# Reshaping a minibinder against an RNase H domain

The binder covered a patch on an RNase H type-1 domain-containing protein from Candidatus Roizmanbacteria. At its center, a loop running from L85 to N90 offered hydrophobic side chains (L85, F86, I88) and two lysines (K87, K89). Around it lay the helical residues N44, N76, L77, N80 and Q81, plus Y115 on a strand.

Target sequence: MELKIFTDGGALNNPGTAASAFVVYSNKKILHQEAFAIGSNTNNFAEYTAVVKAYEWLLKNKPIDIAKINFYSDSNLIVNQLNGLFKIKNAVIREFVLKIRSLEQELNVPVTYRYIPREENQLADSLVKKILYSPRFPPARE

Starting binder, the initial lead: MKKYEIDIQVLQLGDVRAFVNADSEEPEILFDFEVEGDSREEALRKIRRVIRRYLRRLERKYGRRARITPTRGPREVGDKEQLREYRVTLE

Modelled complex:
């Protein structure tokens, strides 16, 4: 099967309260969606975290017979860095890319990274926004 | 004296969008931004304005002169995508 994975990440005030999300599709059907609060971080940290979390989900759940994976992101930065078009001097970003290359090798299926406009990334964007603008709690113990 | 070198990538996306990335070993210098115009030319004018404002902020912050020099481009790098590369030094 071919998987399409939409990722998004964002931070208030950059850096600030941050969240990441990813949505996994097979044949236009959602297999999985997940979002994470990731504390105080930058927009770019959140974008990369979404990709890492998607790989970790894939490796844990190992959907049968993956033929290829197409990642979609509305971050021109991460798409061009992951495709090797932009050189990277920043140490944090280099560590993300190295980790993703290791995860790619472990998963061992063809992967692409493609840019999409934000208007085409609405579900992942909405998952991030729910965390960033969530009123929070209530506590579990009452 | 500490020397600051910044790589700038300007990516023109399709007909109406442009993107700039500023990358450096110094994390406080990092910057990226996207603009949309009514045309490729307008988007490019907007992104150049963004770059000039960014460079002025750096000059004020570090008390140094910014010099921007093209290092590569323009070149086609994808479907309707053109990349221009520059280096900025703060001296």
């Amino acid at each position: 099967m071919e998987l399409k994975i939409f990722t998004d990440g964002g931070a208030l005030n950059n850096p600030g309260t941050a969240a990441s999300a990813f949505v996994v599709y097979s044949n236009k059907k959602i297999l999985h969606q997940e979002a994470f609060a990731i504390g105080s971080n930058t927009n770019n940290f959140a974008e990369y975290t979404a990709v890492v979390k998607a790989y970790e989900w894939l490796l844990k759940n190992k959907p049968i017979d993956i033929a290829k994976i197409n990642f979609y992101s509305d971050s021109n930065l991460i798409v061009n860095q992951l495709n090797g078009l932009f050189k990277i001097k920043n140490a944090v970003i280099r560590e993300f890319v190295l980790k993703i290359r290791s995860l790619e090798q472990e998963l061992n299926v063809p992967v692409t990274y493609r840019y999409i406009p934000r208007e085409e990334n609405q579900l992942a964007d909405s998952l991030v926004k729910k965390i960033l603008y969530s009123p929070r709690f209530p506590p579990a113990r009452e | 004296m500490k020397k600051y070198e910044i790589d700038i990538q300007v990516l023109q996306l399709g007909d109406v969008r442009a993107f700039v990335n500023a990358d450096s070993e110094e994390p406080e210098i990092l910057f990226d931004f996207e603009v949309e115009g009514d045309s490729r030319e307008e988007a490019l004018r907007k992104i150049r304005r963004v770059i000039r404002r960014y460079l002025r902020r750096l000059e004020r912050k570090y008390g140094r002169r910014a010099r921007i020099t093209p290092t590569r481009g323009p070149r086609e790098v994808g479907d309707k995508e053109q990349l221009r590369e520059y280096r900025v030094t703060l001296e």

All structures and all gains or losses in binding were computed, not measured. Changes always refer to binder residues.

## E5S and L11S

This variant was predicted to be a far weaker binder than the starting design, with no reliable bound model. L11, on strand 1, had rested against target F86, while E5 only grazed target K89. Serine's inability to cover an aromatic ring seemed the likelier problem.

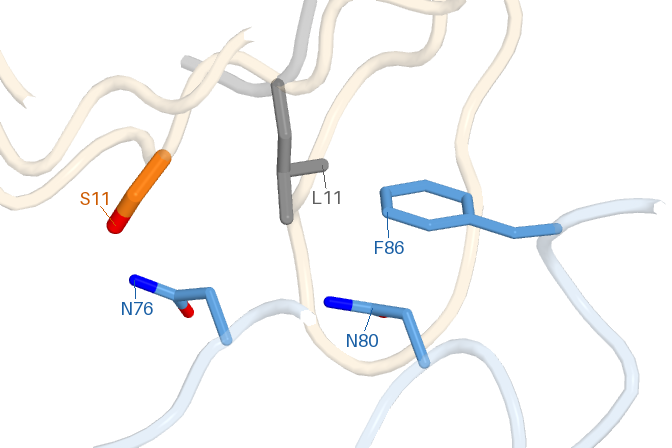
L11S beside target N76, N80 and F86, with the old side chain gray, the new one orange and target residues blue. Only one of the repeated predictions is pictured each time, with dashes for its possible hydrogen bonds; the text follows the consensus of the predictions, so the two can differ.

## R17G, F19E and L83V

Under these changes, predicted affinity fell steeply, and docking became uncertain. On strand 2, R17 had hydrogen-bonded to target Y115 and paired with E119, while F19 had covered target N76, L77 and F86. L83, on strand 6, had touched target L85. Putting a charge against the hydrophobic patch was one plausible cost among several.

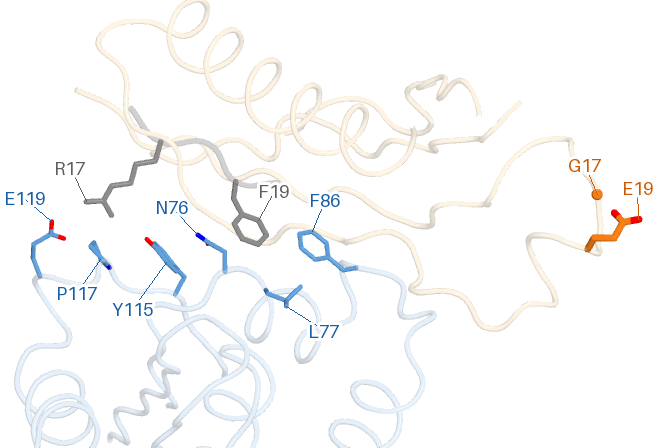
F19E and R17G near target L77, F86, Y115 and E119.

## Q9N and R75K

Against the current lead, this pair came out stronger in the prediction and was carried forward. The shorter amide at strand 1 position 9 still met target F86, while K75 on strand 5 gave up arginine's faint contact with target L85. Binder L11 picked up target L85, and binder D32 reached L77, so the benefit may have been indirect.

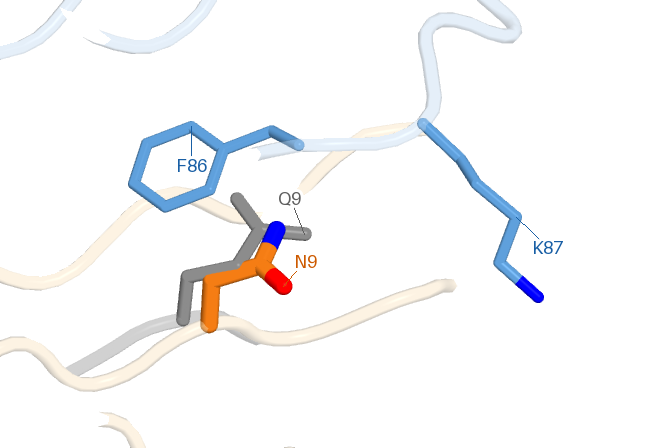
Q9N beside target F86 and K87.

## Y4F, E25D and L83Y

This variant was expected to bind less avidly than the current lead. Y83 spanned target L85 and F86, where leucine had reached only L85, but the shorter D25 loosened a loop contact with target K89. Position 4 made no lasting target contact either way. Binder E5 gained a salt bridge to K89, while L11, N21 and D32 each lost some packing. The contacts did not single out a cause.

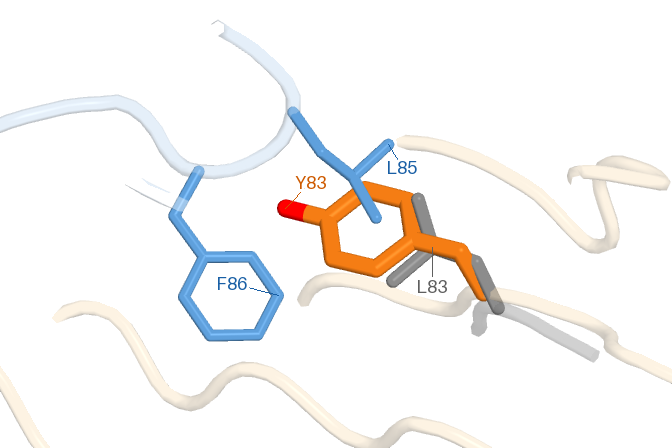
L83Y beside target L85 and F86.

## D23M, L30N and E34D

Built from the current lead, this was a far weaker predicted binder that found no convincing placement. D23, on strand 2, had lain against target I88 and K89 and hydrogen-bonded to the backbone of K89 and N90, bonds methionine could not reproduce. Loop residue L30 had touched target I93, and strand 3 residue E34 had bonded to N76, so those changes could also have contributed.

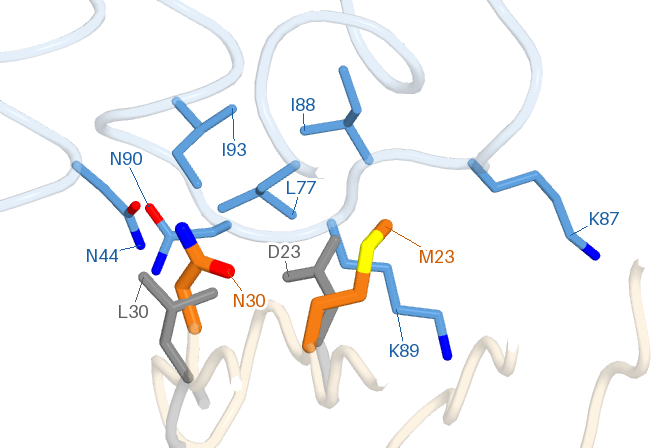
D23M and L30N near target I88, K89, N90 and I93.

## D7Q, D23S and P27S

Modelled affinity dropped sharply with these changes, leaving the complex poorly defined. D7, on strand 1, had formed a salt bridge with target K89, whereas loop residue P27 only brushed N90. Neutralizing both D7 and D23 probably removed much of the hold on the positively charged target loop.

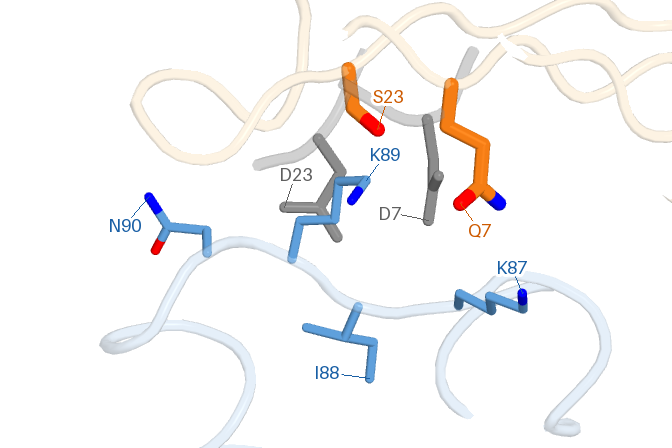
D23S and D7Q near target K87, I88, K89 and N90.

## E5Q, R17L and L30W

Next to the current lead, this trio was computed to be far weaker, without a dependable binding mode. E5 and R17 were only marginally in contact by then. Tryptophan may have been too bulky where L30 met target I93, but the contacts left the result unexplained.

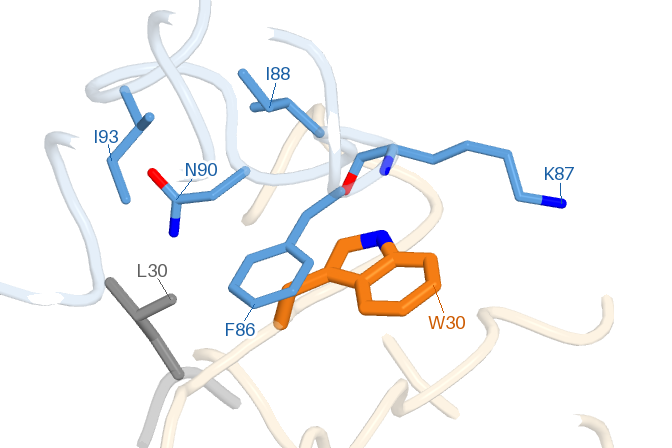
L30W near target I88, N90 and I93.

## E25D, L30D and L83Y

The binder with these changes was predicted to bind more avidly and became the current lead. Again Y83 covered target L85 and F86, and D25 only skimmed K89 and N90. D30 traded leucine's contact with target I93 for a light touch on N44, while binder L11 shifted from target L85 to F86. The earlier variant sharing E25D and L83Y had lost, so adding L30D, omitting Y4F, or both made the difference.

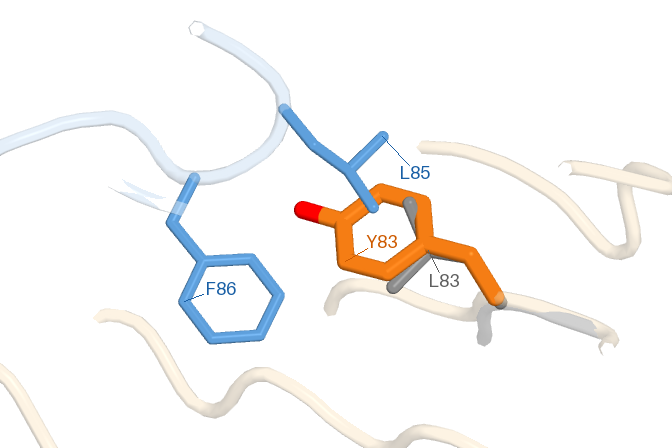
L83Y against target L85 and F86.

## D25S, V77I and Y83F

Made from the current lead, this variant was the stronger predicted binder and replaced it. F83 kept both target L85 and F86 without the hydroxyl, and I77 on strand 5 offered L85 a larger hydrophobic side chain. S25 stayed peripheral, while binder D30 gained a hydrogen bond to target N90. Better hydrophobic coverage was a reasonable explanation, though no change was isolated.

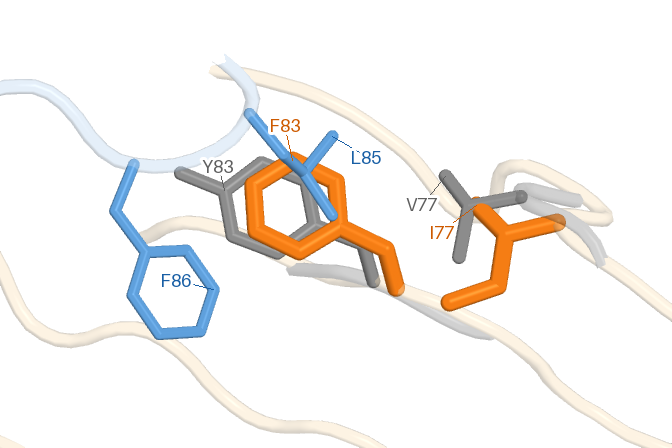
Y83F and V77I beside target L85 and F86.

## D7E and E85Y

With this pair, predicted affinity went far down. The longer E7 formed salt bridges with both target K87 and K89. On strand 6, Y85 gave up glutamate's salt bridge to K87 and bonded to the backbone of target L85, a bond that binder R72 lost. Binder D23 also lost its packing on K89, and D32 its bond to target N44. The new contacts around K87 apparently did not repay those losses.

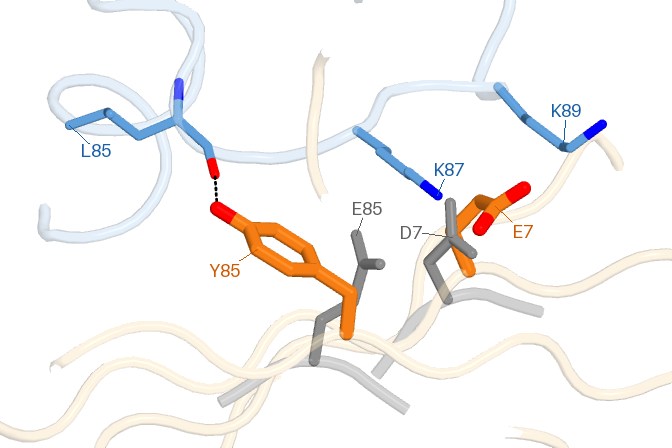
D7E and E85Y near target L85, K87 and K89.

## P27M and D30Q

Compared with the current lead, these loop changes were far weaker in the model, which could not place the binder with confidence. P27 had merely grazed target N90, while D30 had hydrogen-bonded to it. Glutamine's extra length or the loss of proline's rigidity may have disturbed that arrangement.

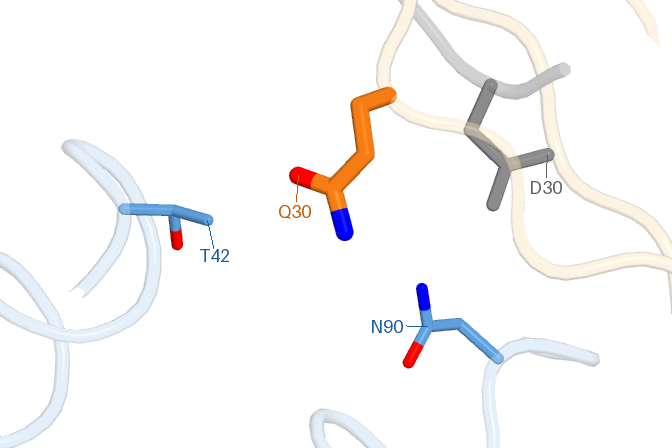
D30Q near target T42 and N90.

## L11Q and F19Y

This variant was expected to bind much less avidly than the current lead. Q11 hydrogen-bonded to target N76 and N80 but lost leucine's contact with F86. Y19 kept target N76 but left L77 and F86, and binder D30 and D32 lost their hydrogen bonds. New polar contacts seemed a poor exchange for covering the hydrophobic patch.

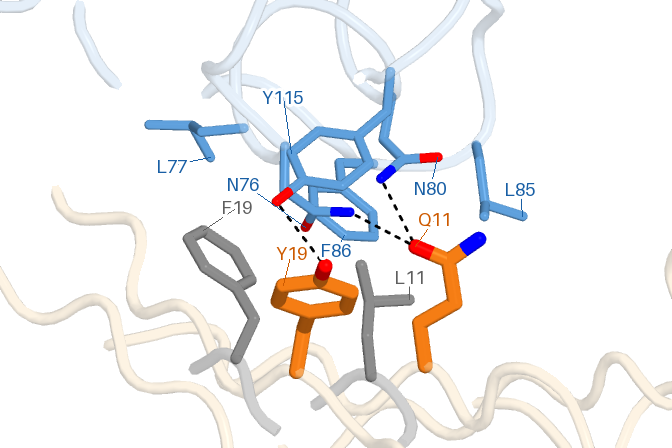
F19Y and L11Q near target N76, L77, N80 and F86.

## R17Y and S24Y

Derived from the current lead, this was a far weaker predicted binder with no trustworthy docked structure. R17 had only brushed target Y115, while loop residue S24 had made a backbone-to-backbone hydrogen bond with N90. Tyrosine retains those backbone atoms, so any harm at position 24 presumably came from bulk or altered loop shape.

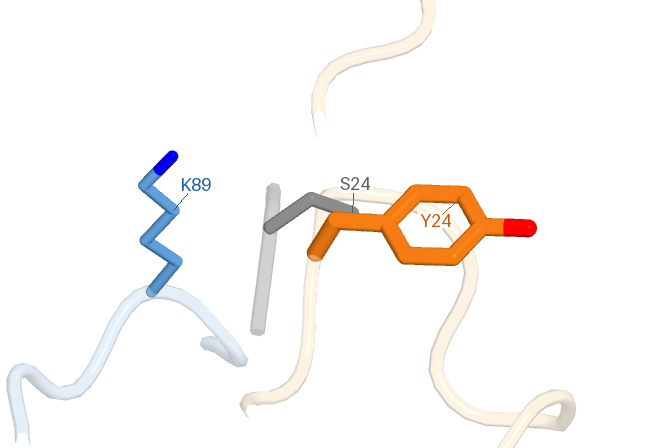
S24Y beside target K89.

## L11G, D30S and F83Y

Under these changes, computed affinity plunged, and no clear complex emerged. Glycine removed the side chain lying on target N76 and F86, and serine replaced the aspartate bonded to N90. Y83 had covered target L85 and F86 in an earlier lead, making the other two changes likelier causes.

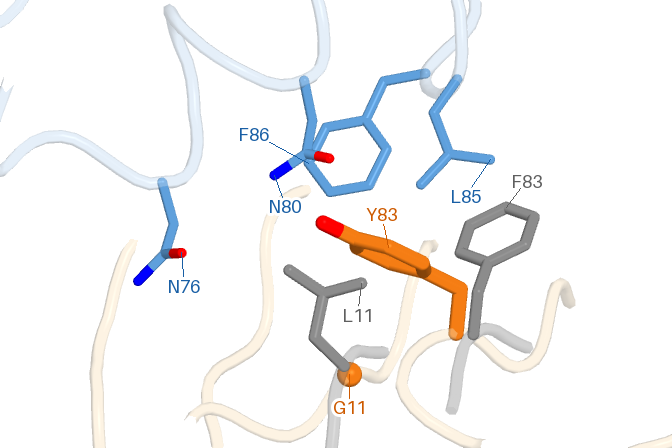
F83Y and L11G near target N76, L85 and F86.

## E5K, P27D and F83R

Relative to the current lead, the prediction was far weaker, with the bound orientation unresolved. E5 and P27 had been at the fringe, but F83 had covered target L85 and F86. Arginine probably suited that greasy surface poorly, and added positive charge may have been unwelcome near the target's lysines.

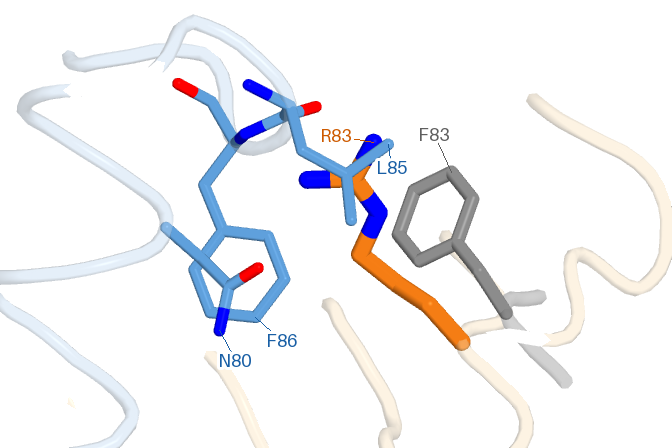
F83R near target N80, L85 and F86.

## R17M, F19L and F83M

This variant was modelled to bind far less avidly than the current lead and lacked a credible docking. Besides changing the peripheral R17, it removed both phenylalanines touching target F86. The replacements were still hydrophobic, hinting that ring size and shape mattered too.

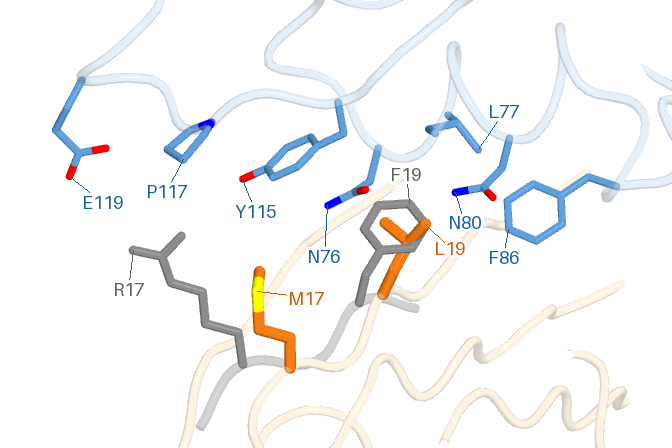
F19L and R17M near target L77, F86 and Y115.

## What this target wants

The best design came from the D25S, V77I and Y83F variant. Relative to the start, it carried Q9N, E25S, L30D, R75K, V77I and L83F, and it was predicted to bind far better, with a confidently modelled interface.

Final sequence: MKKYEIDINVLQLGDVRAFVNADSSEPEIDFDFEVEGDSREEALRKIRRVIRRYLRRLERKYGRRARITPTRGPKEIGDKEQFREYRVTLE

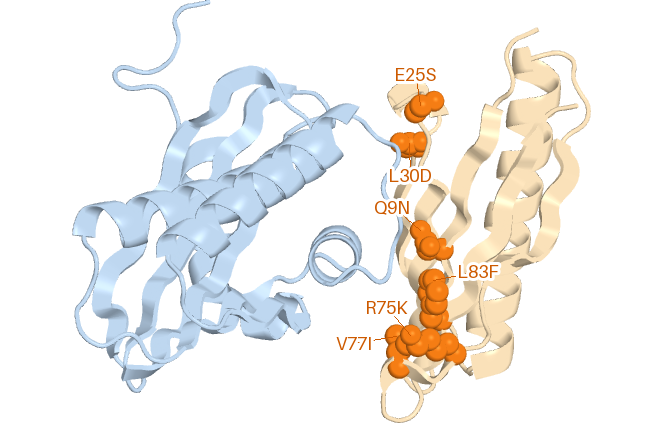
The final complex, with the target pale blue, the binder pale orange and side chains that differ from the start as orange spheres.

The predictions favored hydrophobic cover for target L77, L85 and F86: phenylalanines at binder positions 19 and 83, leucine at 11 and isoleucine at 77, flanked by the small amides N9 and N21. They also favored acidic partners for the lysines, with binder D7 facing target K89 and binder E85 facing K87. Short polar residues secured the edge: D23 and the S24 backbone bonded to the target loop's backbone, D30 to target N90, and D32 to N44.

Because changes came in groups, the warnings apply to combinations. The predictions disfavored variants that shrank or added polarity to L11 or F19, replaced D23, or put bulky residues at 24 or 30. Every variant replacing R17 also fared badly, even once its target contact had faded, so a lightly touching residue was not necessarily free to change.